Biochemist: The target is a DUF5721 family protein, with this sequence: MTSLTIADIKDFTGKLFLAEVFDNFLTTEAEFSTTFQVTLDGHLLEREKDCPDEYVRWKKIRPLAFQIIKGKQLPKSFHIVFKLAGENVPRTLQSMGVPFTEEDVAGLYLNIRYENHQIYCVTGCSLRTFSLDKSLEKEWDEVIKRFLRHHQIPFEEA

The starting minibinder is: MDPEEIFFRLMFIGGMAMGMDEEDFEEVYEEIQEFLEELAKEDPELAKKFRKTLEKIRKEYEEYRKERGQ

The two are predicted to dock like this:
Amino acid sequence: MTSLTIADIKDFTGKLFLAEVFDNFLTTEAEFSTTFQVTLDGHLLEREKDCPDEYVRWKKIRPLAFQIIKGKQLPKSFHIVFKLAGENVPRTLQSMGVPFTEEDVAGLYLNIRYENHQIYCVTGCSLRTFSLDKSLEKEWDEVIKRFLRHHQIPFEEA
Amino acid sequence: MDPEEIFFRLMFIGGMAMGMDEEDFEEVYEEIQEFLEELAKEDPELAKKFRKTLEKIRKEYEEYRKERGQ
């Protein structure tokens, strides 16, 4: 688990709210605090045929999020919980070289937090069963750092 | 409003400007100018620096709109 501080807020907000950089992440929840609070629950109530997603993708939420925060309604804070889409979990685990399978992993998370005039990317992972092995957590941190570097998103480590 | 919050507003608007229509952008532009007028009473050098940033964002926005064939 790591907390990464975004170095270029202007670039990041464009990539988050206007570009497709995060579009393939599932969105479990989001909260935007402007002059009032907007909360989005990402749980899909009806599953599309041939789609295993439990949560909505950022691609569908992103235009709504933009409408909530554009203009005079700039947020004082926001929090978005991304989850790695299920179709990407097996390949990601294979690239990590960890002793866990898809069945062991409840989720791989990327939390975007804006608070106190800073934007943070906070990683998280969850196993379905207890384990003292921190390899999944450590390798997920590195995957997220590579993801950010690939998209030319500068950050500082805590 | 404190200078740190004005800075974050500038950065947010700079990042999202390309998705705004002209009316939304003008509303935000005018709001930030009001914040900068108040800042200038307390810290005129910082207000001048932030004004340069705002005008750069406006120029980028106007160039972007022109390229789209407004």
């Amino acid at each position: 688990m790591t907390s990464l501080t975004i170095a270029d807020i202007k670039d990041f907000t464009g990539k988050l709210f206007l570009a497709e950089v995060f579009d393939n992440f599932l969105t479990t929840e989001a909260e935007f605090s402007t002059t009032f609070q907007v909360t989005l629950d990402g749980h899909l109530l009806e599953r599309e045929k041939d789609c295993p997603d439990e949560y909505v993708r950022w691609k569908k939420i992103r235009p709504l999020a933009f409408q909530i925060i554009k203009g005079k309604q700039l947020p004082k804070s926001f929090h978005i919980v991304f989850k790695l889409a299920g179709e990407n979990v097996p390949r990601t685990l294979q690239s990590m070289g960890v002793p866990f399978t898809e069945e062991d992993v409840a989720g791989l998370y990327l939390n975007i937090r804006y608070e106190n005039h800073q934007i943070y990317c906070v990683t998280g992972c969850s196993l379905r069963t207890f384990s003292l092995d921190k390899s999944l957590e450590k390798e997920w941190d590195e995957v997220i750092k590579r993801f950010l570097r690939h998209h030319q998103i500068p950050f500082e480590e805590a | 409003m404190d200078p740190e919050e004005i800075f974050f507003r500038l950065m947010f608007i700079g990042g999202m400007a390309m998705g705004m229509d002209e009316e939304d952008f003008e509303e935000v532009y005018e709001e930030i100018q009001e914040f900068l007028e108040e800042l200038a009473k307390e810290d005129p050098e910082l207000a001048k620096k932030f004004r340069k940033t705002l005008e750069k964002i406006r120029k980028e926005y106007e160039e972007y709109r022109k390229e789209r064939g407004q």

All structures and binding effects discussed here are computed, not measured. What happens with the binder edits F12→Y and E27→Q?

Structural biologist: Predicted affinity is much lower. In the starting design, F12 on the binder's first helix nestles among target I9, T13, L74, P75, F78 and Y114, while E27 on its second helix rests against target K72. The variant cannot be placed reliably. A hydroxyl may suit that largely nonpolar pocket poorly, though this pair doesn't separate the edits.

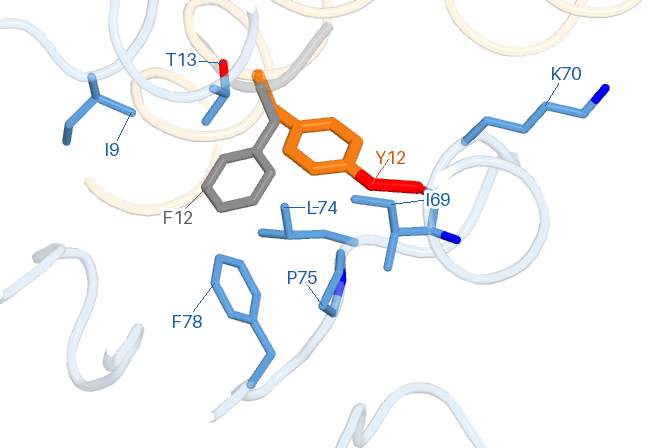
Binder F12→Y near target I9, T13, L74, P75 and F78, with the old side chain gray, the new one orange and target residues blue. Each close-up shows one of several predicted models, with close polar atoms joined by dashes; a bond that most other predictions lack is treated as absent in the text.

Biochemist: What about E4→V, G15→R, M20→I and E31→D?

Structural biologist: They are predicted to be very damaging, leaving no dependable binding mode. Valine cannot keep binder E4's side-chain hydrogen bond to target H117. Binder G15 grazes target K10, T13, G14 and L18, so arginine might crowd that surface and repel the lysine. The other edits alter side chains near target F66, G71 and K72, and could also contribute.

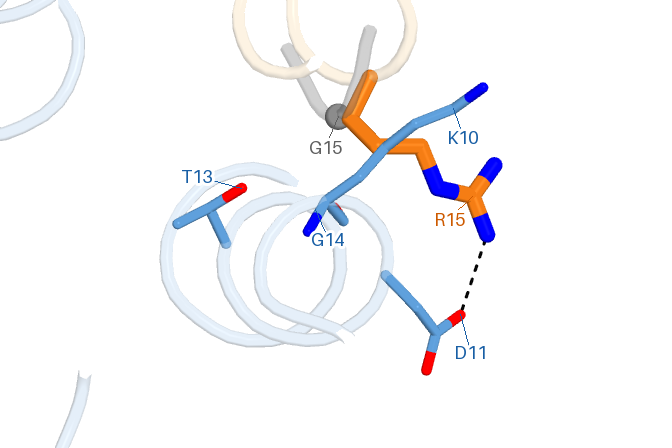
Binder G15→R beside target K10, D11, T13 and G14.

Biochemist: How does the variant with F8→E, I13→M, D24→A and V28→A fare?

Structural biologist: Its predicted affinity is lower. Binder F8 lies against target I9, Y114 and H117; glutamate hydrogen-bonds to Y114 and H117 but leaves I9. The binder also loses D24's salt bridge to target K70, and positions 13 and 28 no longer reach target G71. The new hydrogen bonds apparently don't cover those losses.

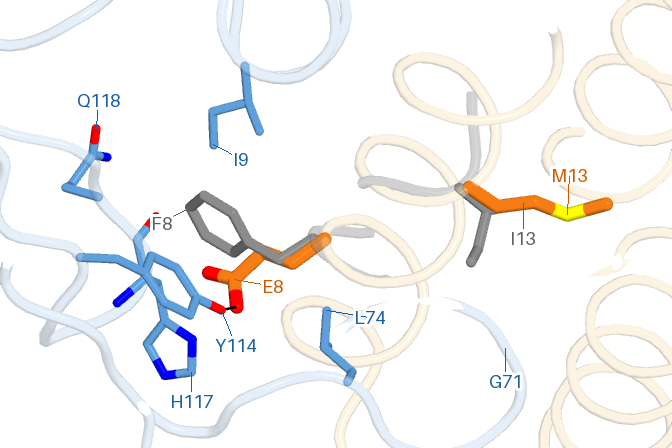
Binder F8→E and I13→M with target I9, G71, Y114 and H117.

Biochemist: And M16→R with I57→N?

Structural biologist: Predicted affinity falls steeply, and the binder's placement becomes uncertain. Binder M16 lies against target F66 and I69, a greasy patch that probably accommodates a charge badly. I57, on the binder's third helix, only brushes target K10, so any harm from asparagine might come through the binder's own fold.

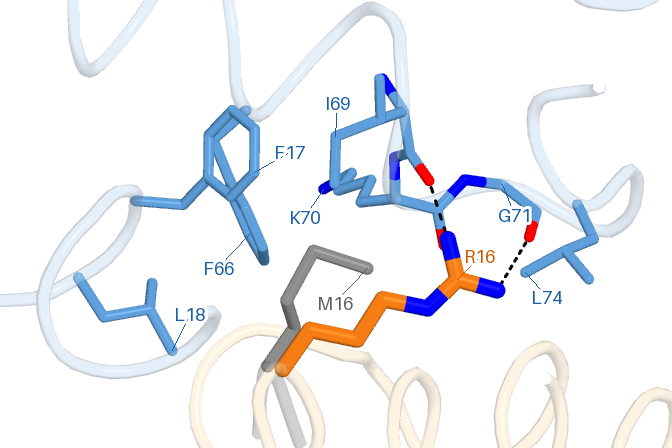
Binder M16→R near target F17, L18, F66 and I69.

Biochemist: Suppose the edits are F12→V, M16→R, G19→A and E60→D.

Structural biologist: That set is predicted to be severely damaging, with no trustworthy complex. Valine may underfill the pocket around binder F12, and arginine again replaces a hydrophobic contact. Alanine adds bulk close to target L18 and F66, while aspartate shortens the side chain that forms a salt bridge with target K10. Any of these could matter.

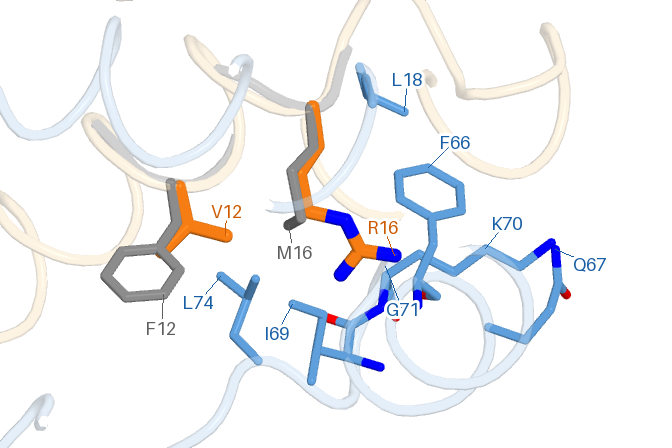
Binder F12→V and M16→R, laid onto the earlier design's pose, near target L18, F66, I69 and L74.

Biochemist: What comes of F8→I, R9→E, F12→Q and E27→G?

Structural biologist: Much lower predicted affinity, and no clear docking arrangement. The binder gives up the aromatic rings facing target I9 and Y114, reverses a charge beside target L74 and removes a side chain that meets target K72. Lost hydrophobic packing is a plausible cause, and glycine may also loosen the second helix.

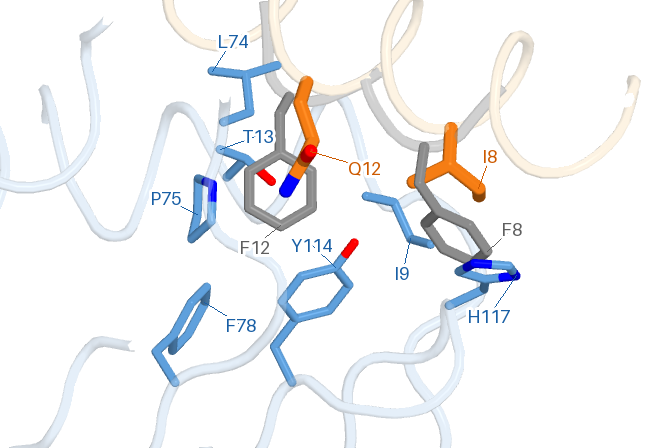
Binder F12→Q and F8→I among target I9, L74, F78, Y114 and H117.

Biochemist: How about M11→A and G14→S?

Structural biologist: The pair is predicted to be highly damaging. Binder M11 leans on target I9 and K10, and binder G14 just skims K10. Alanine may cover too little of that surface, or serine may intrude where space is tight. Without a reliable placement for the variant, both remain guesses.

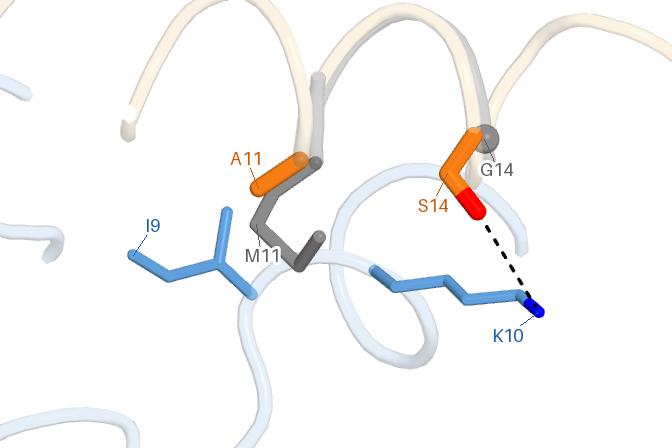
Binder M11→A and G14→S beside target I9 and K10.

Biochemist: What does E5→P do alone?

Structural biologist: It lowers predicted affinity. Binder E5 hardly reaches target H117, and proline actually makes fuller contact there, so the contacts don't explain the result. Proline's constrained backbone might distort the beginning of the first helix.

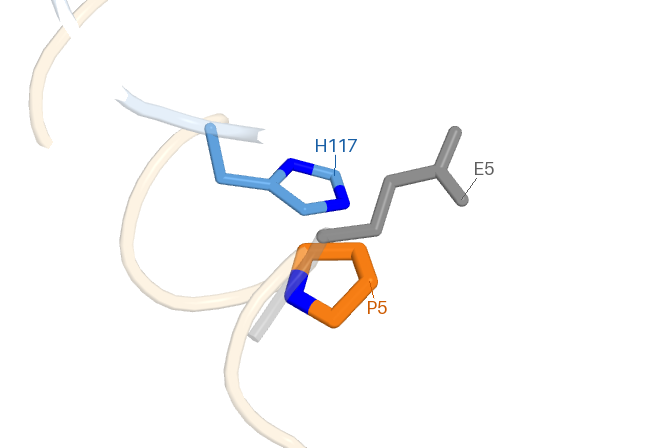
Binder E5→P next to target H117.

Biochemist: And F12→Y by itself?

Structural biologist: Predicted affinity is far lower, so this edit needs no help from E27→Q to do harm. Phenylalanine's fit among target I9, T13, L74, P75, F78 and Y114 gives way to an unresolved complex. Tyrosine adds only a hydroxyl, which suggests that the pocket lacks either room or a hydrogen-bond partner for it.

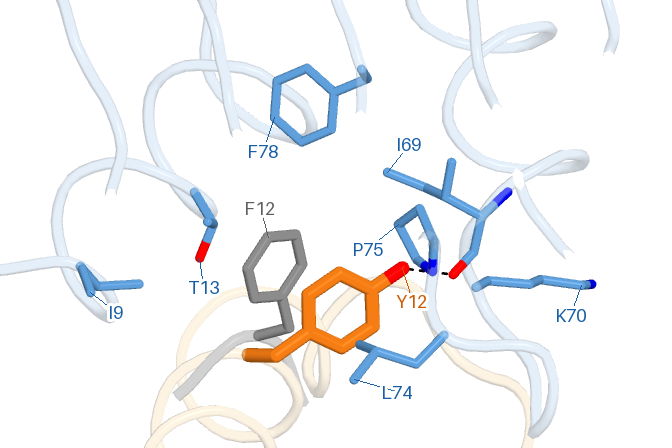
Binder F12→Y amid target I9, T13, L74, P75 and F78.

Biochemist: Where do E5→D, F8→L, F12→L and E31→L lead?

Structural biologist: To lower predicted affinity. Binder D5 gains a hydrogen bond to target H117, binder M16 reaches target T13, and binder L31 still meets target K72. However, binder L8 loses target I9, and binder L12 retains only P75 and Y114 of the pocket. Leucine seems to permit docking while filling that space less completely.

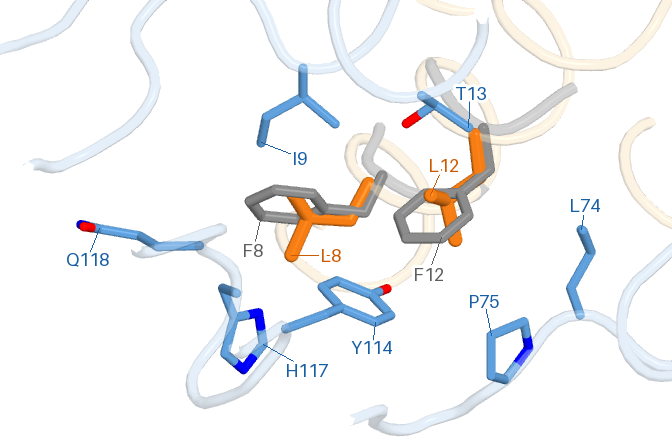
Binder F12→L and F8→L with target I9, T13, P75, Y114 and H117.

Biochemist: What is the effect of D24→Q?

Structural biologist: It is predicted to be damaging. Binder D24, on the second helix, both touches target K70 and forms a salt bridge with it. Neutral glutamine keeps the contact but loses the charge pairing. Since this is the only edit, the negative charge appears useful.

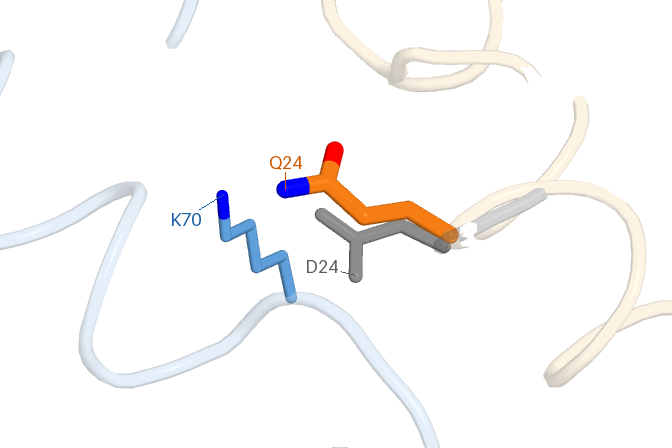
Binder D24→Q beside target K70.

Biochemist: What about E4→W, F12→K, G14→L and E31→K?

Structural biologist: Predicted affinity drops sharply, and no convincing complex emerges. The edits put lysine at the nonpolar pocket and beside positively charged target K72. They also replace the glutamate that hydrogen-bonds to target H117 and add bulk near target K10. Each is a possible liability, and the starting design remains the running best.

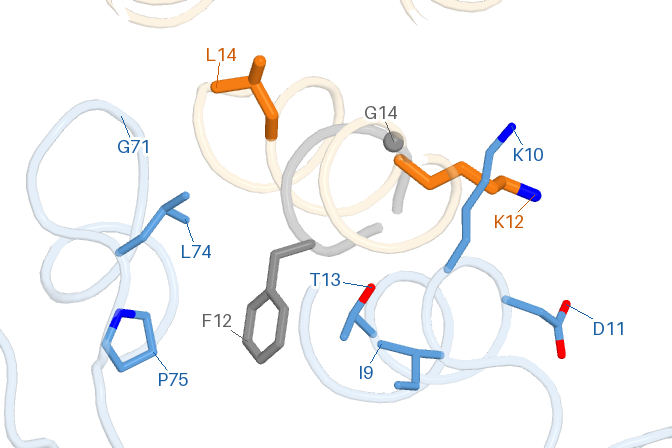
Binder F12→K and G14→L, laid onto the earlier design's pose, near target I9, K10, T13, L74 and P75.

Biochemist: How does F8→M fare?

Structural biologist: Predicted affinity is much higher, and this variant becomes the running best. Methionine keeps phenylalanine's contacts with target I9, Y114 and H117. Farther along the helix, binder M16 now also meets target T13 and F17. A flexible, unbranched hydrophobic side chain may let the helix settle better while still reaching I9, which glutamate and leucine missed in their variants.

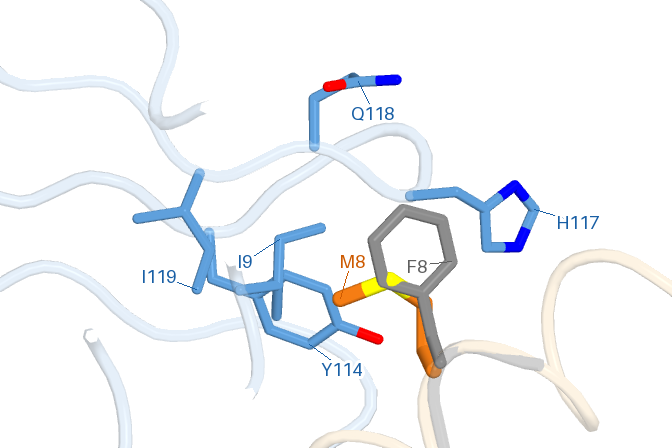
Binder F8→M against target I9, Y114, H117 and I119.

Biochemist: On that background, what do E5→K and G15→R do?

Structural biologist: They are predicted to be strongly damaging, with the binding mode left in doubt. Binder E5 lightly touches target H117, and binder G15 lies close to target K10, T13, G14 and L18. Both variants containing G15→R fare badly, which fits a shortage of space there, although neither isolates that edit.

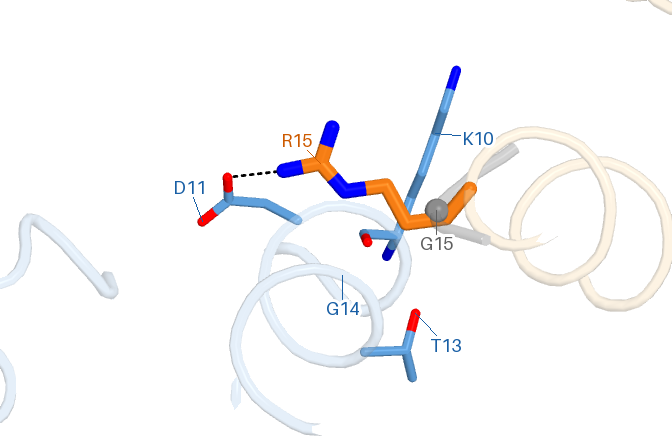
Binder G15→R near target K10, D11, T13 and G14.

Biochemist: And M8→L with F12→H?

Structural biologist: Predicted affinity is far below the running best, and the binder finds no secure position. Leucine changes the shape presented to target I9, Y114 and H117. Histidine offers a smaller, more polar ring to target L74, P75 and F78, so aromatic character alone may be insufficient, though the edits' effects can't be separated.

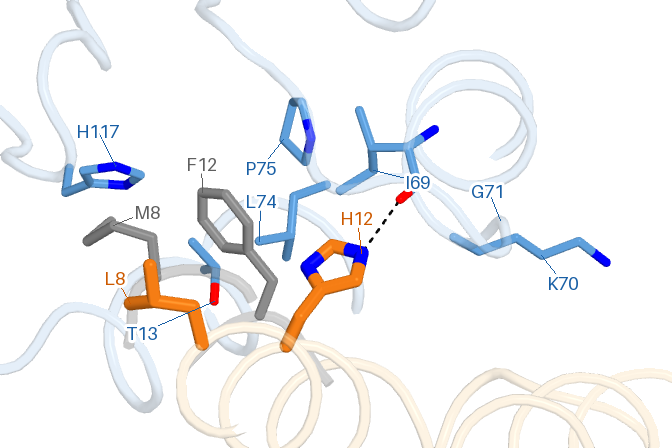
Binder F12→H and M8→L with target T13, L74, P75 and H117.

Biochemist: What happens with E5→D and M16→L?

Structural biologist: The pair is predicted to be advantageous, and both edits join M8 in the running best. Aspartate turns a glancing contact with target H117 into a hydrogen bond, as it did in the earlier leucine-rich variant. Leucine preserves methionine's contacts with target T13, F17, F66 and I69. The gain could come from the new bond, a less flexible hydrophobic side chain, or both.

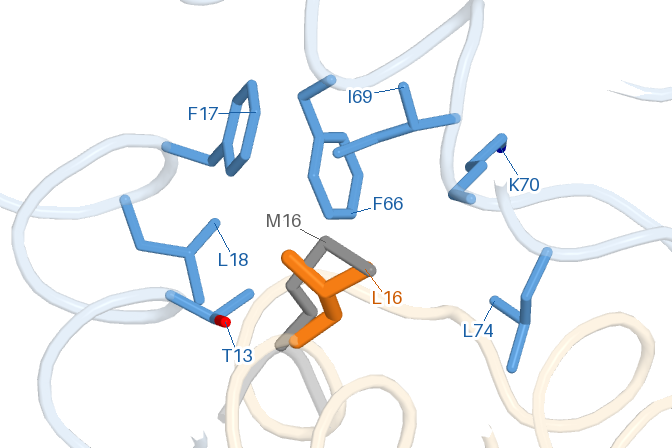
Binder M16→L against target T13, F17, F66 and I69.

Biochemist: How about R9→F, M11→Q, M18→E and F35→H?

Structural biologist: Predicted affinity is higher, so all four enter the running best. Binder R9 touched target L74, whereas phenylalanine lies against both K72 and L74, and binder M1 and D5 now reach L74 too. Binder Q11 keeps the contacts with target I9 and K10. Binder position 18 still only brushes target L18, and position 35 has no persistent target contact before or after. Better coverage of hydrophobic L74 is a reasonable explanation, but no edit is isolated.

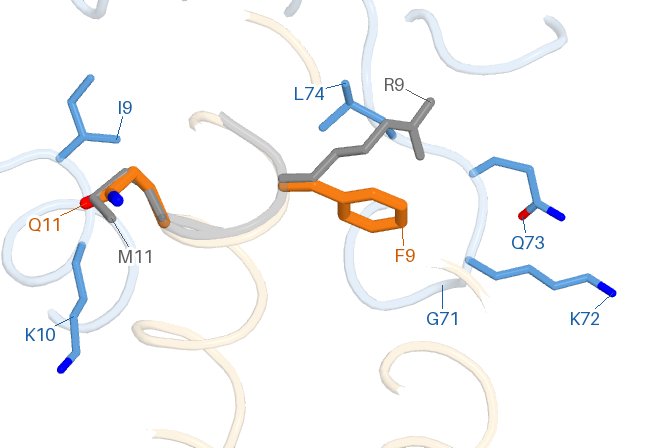
Binder R9→F and M11→Q with target I9, K10, K72 and L74.

Biochemist: What do D5→I and V28→T give?

Structural biologist: Lower predicted affinity. Threonine keeps valine's contact with target G71, adds K72 and hydrogen-bonds to the backbone of both. Isoleucine touches target H117 but cannot make aspartate's hydrogen bond. Target L74 loses contact with binder positions 1 and 5, though it gains binder M8. The losses around position 5 may outweigh the new bonds, or threonine may carry its own cost.

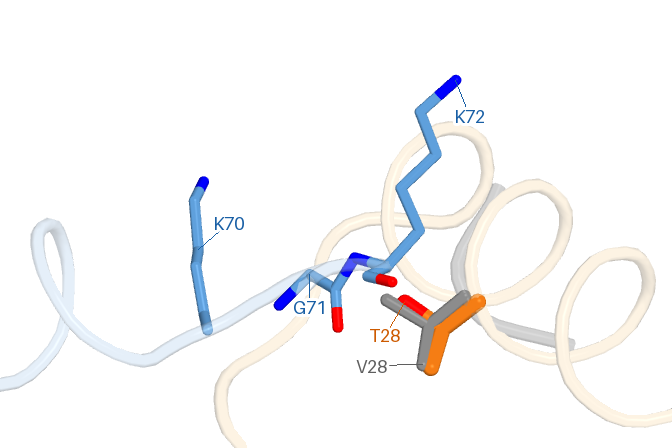
Binder V28→T beside target K70, G71 and K72.

Biochemist: Which design is best overall?

Structural biologist: The one carrying E5→D, F8→M, R9→F, M11→Q, M16→L, M18→E and F35→H. Its predicted affinity is much higher than the starting design's, and its interface is modelled with confidence. Its sequence is: MDPEDIFMFLQFIGGLAEGMDEEDFEEVYEEIQEHLEELAKEDPELAKKFRKTLEKIRKEYEEYRKERGQ

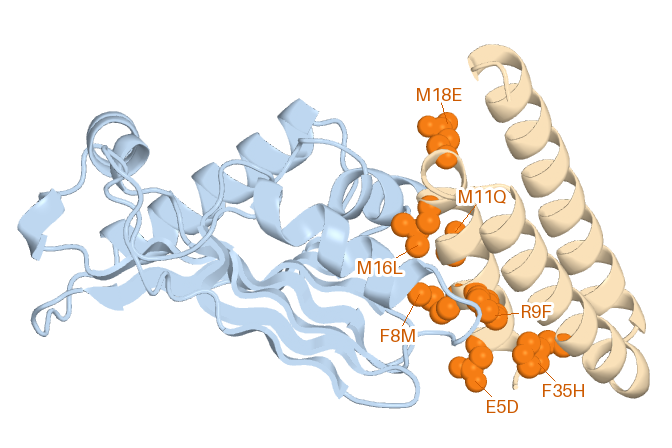
The whole final complex, with the target pale blue, the binder pale orange and side chains that differ from the start as orange spheres.

Biochemist: So what does this target want from a binder?

Structural biologist: The predictions favor a hydrophobic face on the binder's first helix, centered on F12 in the pocket formed by target T13, L74, P75, F78 and Y114. Methionine at binder position 8, against target I9, Y114 and H117, gives the clearest individual gain. Leucine at 16 against target F17, F66 and I69, phenylalanine at 9 over target K72 and L74, and glutamine at 11 along target I9 and K10 are favored as parts of combinations.

Around that face, the favored design uses acidic side chains: binder E4 and D5 hydrogen-bond to target H117, while binder D24 and E60 pair with target K70 and K10, respectively. The predictions argue directly against tyrosine at binder position 12, proline at 5 and neutral glutamine at 24. Less directly, from combined edits, they discourage smaller or polar residues at 12, arginine at 16, alanine at 11 and added bulk at the binder's glycines 14 and 15.